Tuning a minibinder against a Mesorhizobium TIGR02444 family protein

A tyrosine on one of the target's helices sits at the heart of this binding site, with leucines nearby and charged side chains farther out. The target is a TIGR02444 family protein from an unclassified Mesorhizobium, possibly a single domain of it, and the binder is a 72-residue minibinder. All structures and outcomes described here were computed from models of the interface, and none was measured.

Target sequence: MKETVQLTSQRVNNEKAPADLWAFMLSVYSRPGVAPACLRLQDDHGLDIPLMLAVLYGGVTGRVPSSEQIRTFDQNCRVWRETAVRPLRQVRRAMKSHNWLASQPRILLLRERVKAAELDAEKVEAEVLEQMLGEILPSSRLCDVEGLLDLTVSVLDLYDPERKEWLPSDLNAIAAAVLLTVK

Starting binder sequence: QEEEDGFSREQFLNIVESYKEDYKDEFGPEELEQLSELAEELLDENPSAYSSFFLFQDFIEEIIEEVEEENQ

Computed backbone of the complex, before any changes:
Amino acid sequence: MKETVQLTSQRVNNEKAPADLWAFMLSVYSRPGVAPACLRLQDDHGLDIPLMLAVLYGGVTGRVPSSEQIRTFDQNCRVWRETAVRPLRQVRRAMKSHNWLASQPRILLLRERVKAAELDAEKVEAEVLEQMLGEILPSSRLCDVEGLLDLTVSVLDLYDPERKEWLPSDLNAIAAAVLLTVK
Amino acid sequence: QEEEDGFSREQFLNIVESYKEDYKDEFGPEELEQLSELAEELLDENPSAYSSFFLFQDFIEEIIEEVEEENQ
Repeated sequence: MKETVQLTSQRVNNEKAPADLWAFMLSVYSRPGVAPACLRLQDDHGLDIPLMLAVLYGGVTGRVPSSEQIRTFDQNCRVWRETAVRPLRQVRRAMKSHNWLASQPRILLLRERVKAAELDAEKVEAEVLEQMLGEILPSSRLCDVEGLLDLTVSVLDLYDPERKEWLPSDLNAIAAAVLLTVK
Repeated sequence: QEEEDGFSREQFLNIVESYKEDYKDEFGPEELEQLSELAEELLDENPSAYSSFFLFQDFIEEIIEEVEEENQ
């Protein structure tokens, strides 16, 4: 029983390299251990998953952002997150959280359209991040595992600069997934 | 036009497998299989509905709660 899950995930390793940032983000997130690791970093430290993945994409595509650029990326995306992504999520959750609302078939149908809008809002964040990465001067210097860990910590420092209690296995799983996705 | 809207079915199920590994000490083999079965049923009913990071997180929480309620 053990390892069957990992064999299935490792067969995904033979996929073609992702065409863009959005495809990269989906591919990395779906690799073994990454989704629960991201959830823990998000819940415990406030990590924005799309920002982290975009920064790591820059690390392995020769557009390594500086700490100041990472801060700017976050500042720009935070406006969009707060304006659209989070409010749409809150509406989506609220439409199912109340017994009367959840019992109304027409409201549930409308909720599906809200879910689609939320997905589109997430894709817009990825598009903005990709544009900002494209403004970084290209370099042949690509991050290895240590570089990816340093970038992840730089992003975490935006949200939780005082805490150093993340799980090393979570950061390692994310970095490994990133390197496997771009090979 | 084959635009990427979100996770493919295979990617979605791979994420479910990651959560199954994460819950291996809390669930037995039957409960872990129930997670996979519920995920596949939901994908069959609504293949595009769970194609984002945050939608997936809510989806997995619902499936986990359903498995926990059934196996108290």

That tyrosine, target Y29, was touched by binder F7 from a loop, I15 from helix 1 and F53 from helix 3. Helix 1 also lay along target S30, P36 and L39, while the acidic D58 and E62 of helix 3 faced target R92, R93 and K96. Each trial mutated the running best and was compared with it.

The first trial, F53M/L55Q in helix 3, was predicted to boost binding. Binder F53 had packed against target W22, M25, L26, Y29 and L53, with a backbone hydrogen bond to E122, whereas methionine kept only Y29 and L53. Binder L55 had rested against target R92, K115 and E118. Glutamine stayed against R92 and E118 and added hydrogen bonds to E118 and the K115 backbone. An amide plausibly suits those charged surroundings better than leucine, although neither mutation was tested alone. Both were carried forward.

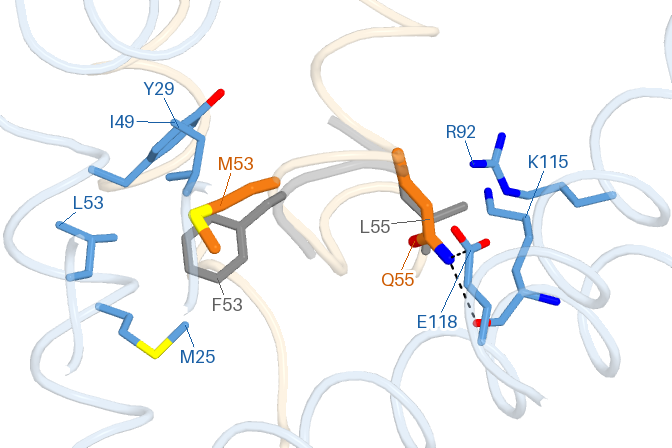
F53M/L55Q near target Y29, L53, R92, K115 and E118, with old side chains in gray, new ones in orange and target residues in blue. Dashes in these pictures mark polar contacts in a single prediction; the text follows the consensus of the predictions, so the two can differ.

With S18L in helix 1, the design was expected to be a much weaker binder. The serine had hydrogen-bonded to the backbone of target G33 and packed on P36, while leucine touched P32 instead. Farther away, binder Q55 lost its packing on target R92, and binder Q57 lost a hydrogen bond it made to Y29 in the running best. A small polar side chain seems to fit beside this target loop in a way that leucine cannot.

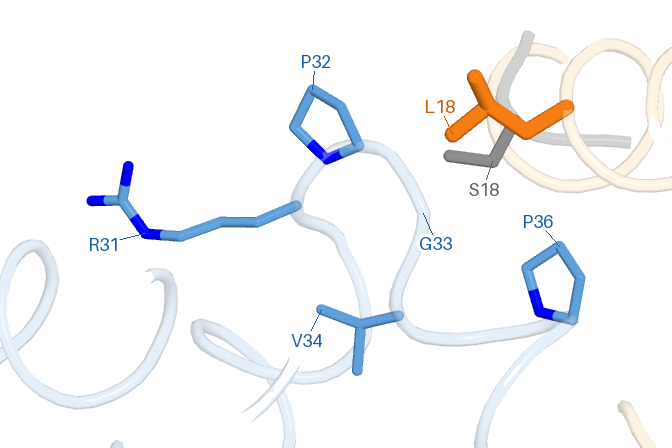
S18L beside target P32, G33 and P36.

S52P, in the loop before helix 3, was predicted to be deleterious. Proline packed on target L119 and E122 but gave up the serine's hydrogen bond to E122, and the neighbouring binder M53 lost touch with target L53. The new packing apparently did not make up for these losses.

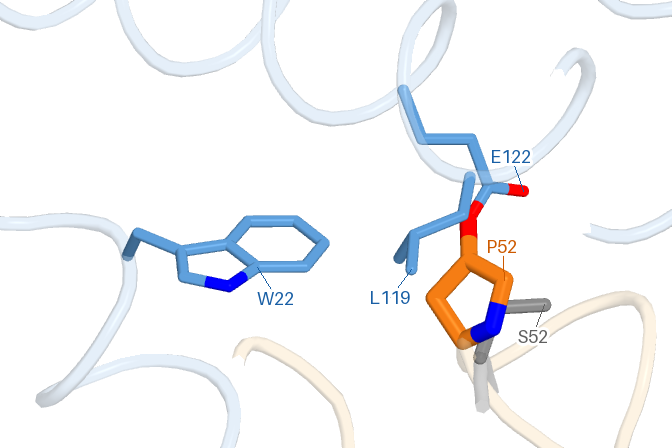
S52P with target W22, L119 and E122.

The next trial combined M53A/E62Q and was predicted to diminish binding. Alanine still touched target Y29 but no longer reached L53. At binder position 62, a salt bridge to target K96 became a neutral hydrogen bond, and binder E61 came close to the like-charged target D43. A less filled hydrophobic patch or poorer charge pairing could each account for the result.

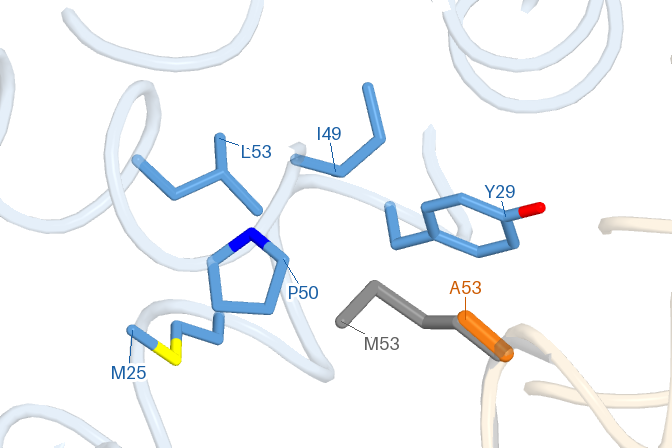
M53A among target Y29, I49, P50 and L53.

Q57S in helix 3 was expected to give a weaker binder. The glutamine had hydrogen-bonded to target Y29 and Q42 while packing on L39, and serine retained only the packing. Serine is polar too, but probably too short to reach those partners.

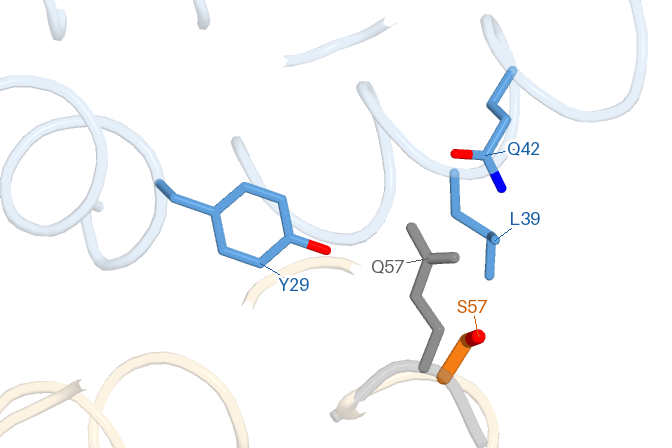
Q57S facing target Y29, L39 and Q42.

A large loss of binding was predicted for Q55M/Q57L. Methionine packed on target R92, K115 and L119 without the hydrogen bonds to K115 and E118. Leucine kept the contact with target L39 but could not hydrogen-bond to Y29 or Q42. Burying polar target groups without partners is a likely cost, though its division between the two mutations is unknown.

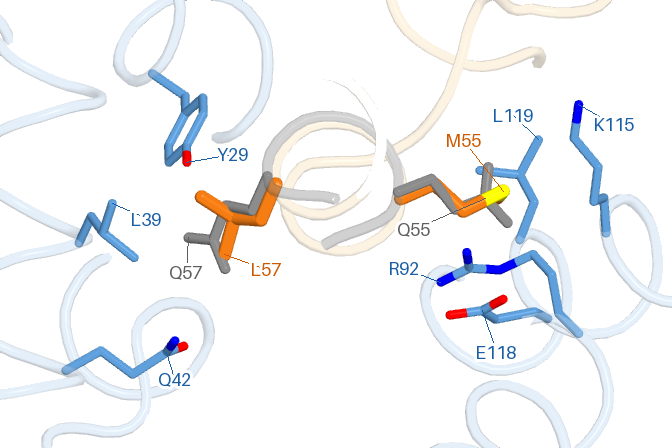
Q55M/Q57L with target Y29, L39, Q42, R92, K115 and E118.

Q11M/Q57V was predicted to be strongly deleterious. In helix 1, M11 packed on target S30 just as the glutamine had. V57 touched target L39 but lacked the hydrogen bonds to Y29 and Q42. That loss was the clearest change at the interface, although a contribution from Q11M could not be excluded.

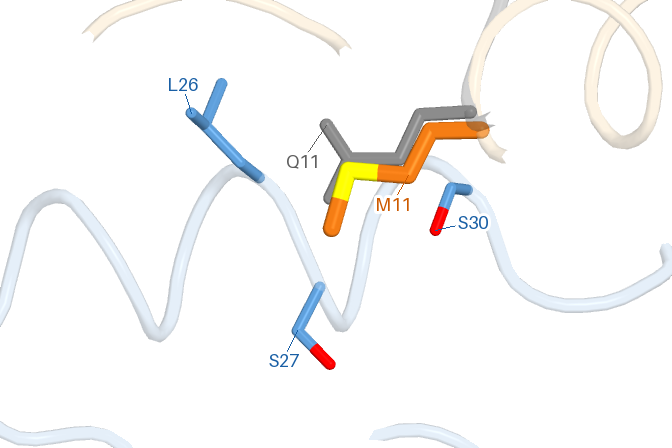
Q11M near target L26, S27 and S30.

The pair I15V/D58N was predicted to diminish binding sharply. Valine preserved the isoleucine's contacts with target Y29 and S30. Binder D58 had formed salt bridges with target R92 and R93, and asparagine offered only a hydrogen bond to R93. Removing a negative charge beside these arginines is a plausible penalty, but the smaller valine may also have packed less snugly.

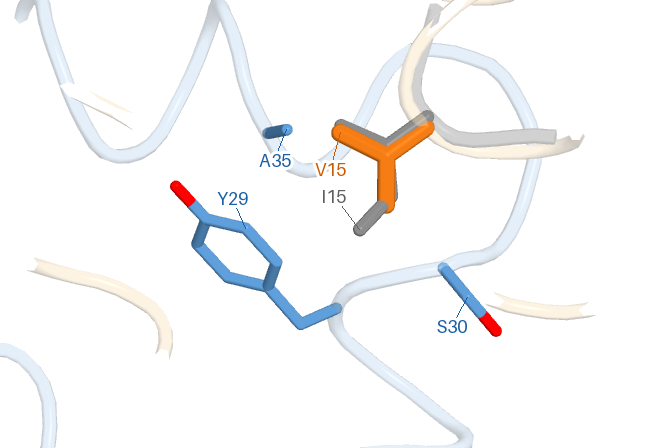
I15V against target Y29, S30 and A35.

Q11M/Q57M was expected to make a far weaker binder. M11 touched target S27 as well as S30, M57 packed on Y29, C38 and L39, and binder M53 gained a contact with target I49. Despite all this packing, the hydrogen bonds from position 57 to target Y29 and Q42 were gone. Every replacement tried for Q57 shared that loss, which suggests that the amide matters more than added hydrophobic surface.

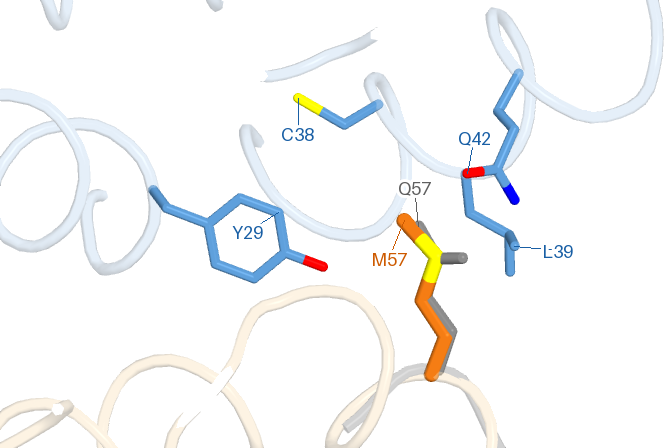
Q57M with target Y29, C38, L39 and Q42.

For A49E/M53A, the predicted effect was deleterious. Binder A49, in a loop, had only grazed target K115, and glutamate found no lasting partner. A53 again lost target L53, and binder E62 no longer packed on K96. Both designs containing M53A fell behind, consistent with a need for a longer side chain there, but the mutation was never isolated.

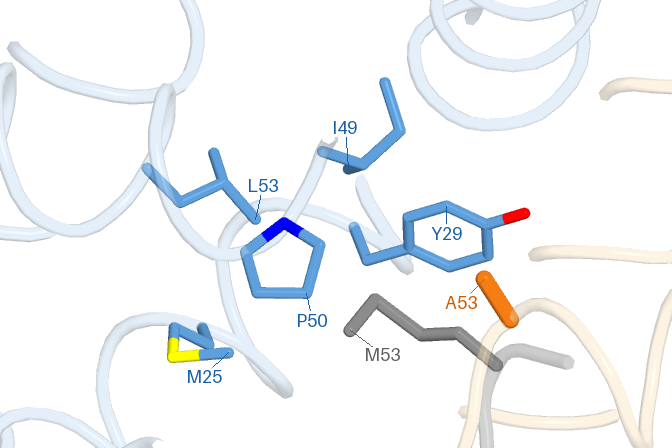
M53A with target M25, Y29, I49 and L53.

D58G on its own was predicted to diminish binding. Glycine made only glancing contact with target R93, and the salt bridges to R92 and R93 vanished. Together with the design containing D58N, this pointed to the value of a carboxylate here. Glycine may also have loosened helix 3.

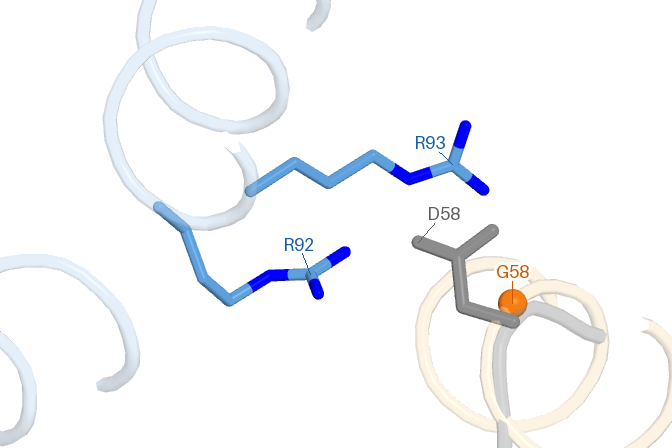
D58G opposite target R92 and R93.

A weaker binder was also expected from F7V. The phenylalanine had reached from its loop to pack on target L26 and Y29, whereas valine scarcely brushed L26. This hydrophobic surface appears to need a large side chain to cover it.

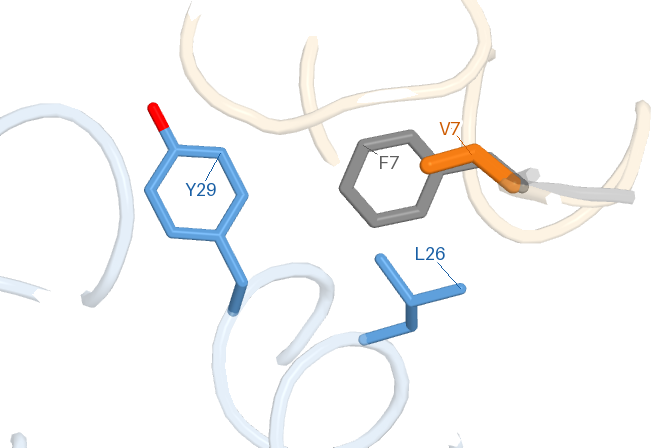
F7V beside target L26 and Y29.

N14M/N46D was predicted to be neutral. In helix 1, methionine turned a marginal contact with target S30 into steady packing. Aspartate at loop position 46 replaced a hydrogen bond to target E112 with an approach between like charges. The effects may have cancelled, or both may have been small, and the running best stayed unchanged.

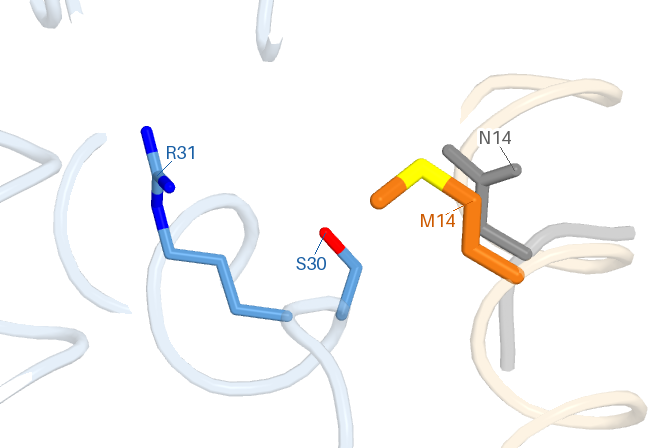
N14M near target S30 and R31.

I63A in helix 3 was predicted to be beneficial. Neither isoleucine nor alanine made steady contact with the target, so the contacts do not explain the gain. Alanine favors helices, and an indirect effect on the binder's own shape is possible. The mutation joined the running best.

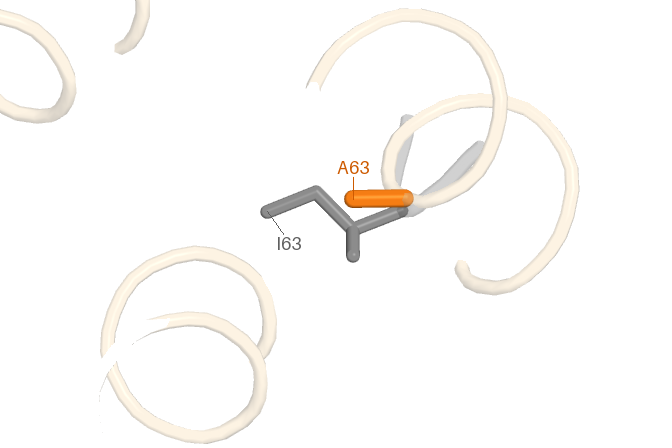
I63A, with no target residue close enough to be drawn.

Y19W in helix 1 was predicted to be deleterious. Tryptophan packed on target A35, P36 and L39 just as tyrosine had, and binder S18 even gained a hydrogen bond to the backbone of target R31. The contacts offer no clear reason for the decline, though the larger ring may have fitted less comfortably.

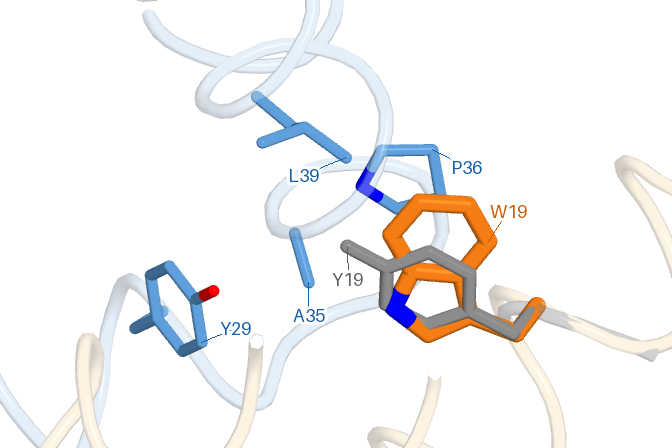
Y19W against target Y29, A35, P36 and L39.

The best design overall carried F53M/L55Q/I63A. It was expected to be a stronger binder than the starting design, and its interface was modelled with confidence.

Final binder sequence: QEEEDGFSREQFLNIVESYKEDYKDEFGPEELEQLSELAEELLDENPSAYSSMFQFQDFIEEAIEEVEEENQ

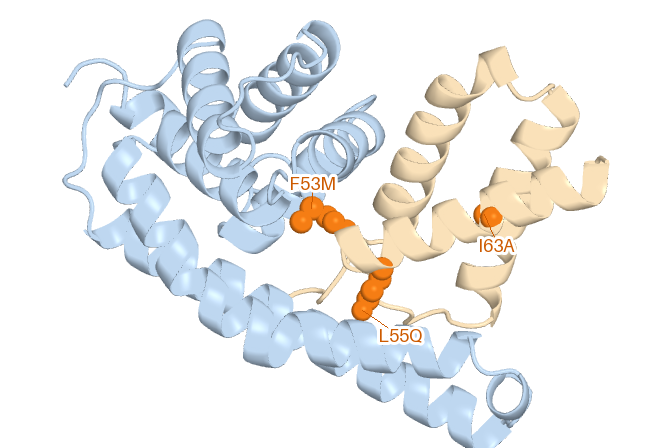
The whole final complex, with the target in pale blue, the binder in pale orange and the side chains that differ from the start as orange spheres.

The predictions favor a binder that covers the hydrophobic patch around target Y29 and matches the polar groups bordering it. For packing, they favor a large side chain such as phenylalanine at binder position 7 and tyrosine over tryptophan at 19. Methionine at 53 and isoleucine at 15 are also preferred, though the evidence comes only from paired mutations.

Among the polar positions, the models favor serine at 18 for the target G33 backbone, serine at 52 for E122, and glutamine at 57 for Y29 and Q42. Aspartate at 58 suits target R92 and R93. Less certainly, glutamine at 55 suits K115 and E118, and glutamate at 62 suits K96. Away from the interface, alanine is preferred to isoleucine at 63. Above all, the predictions argue against trading hydrogen bonds or salt bridges for extra hydrophobic contact, and against shrinking the side chains that cover target L26, Y29 and L53.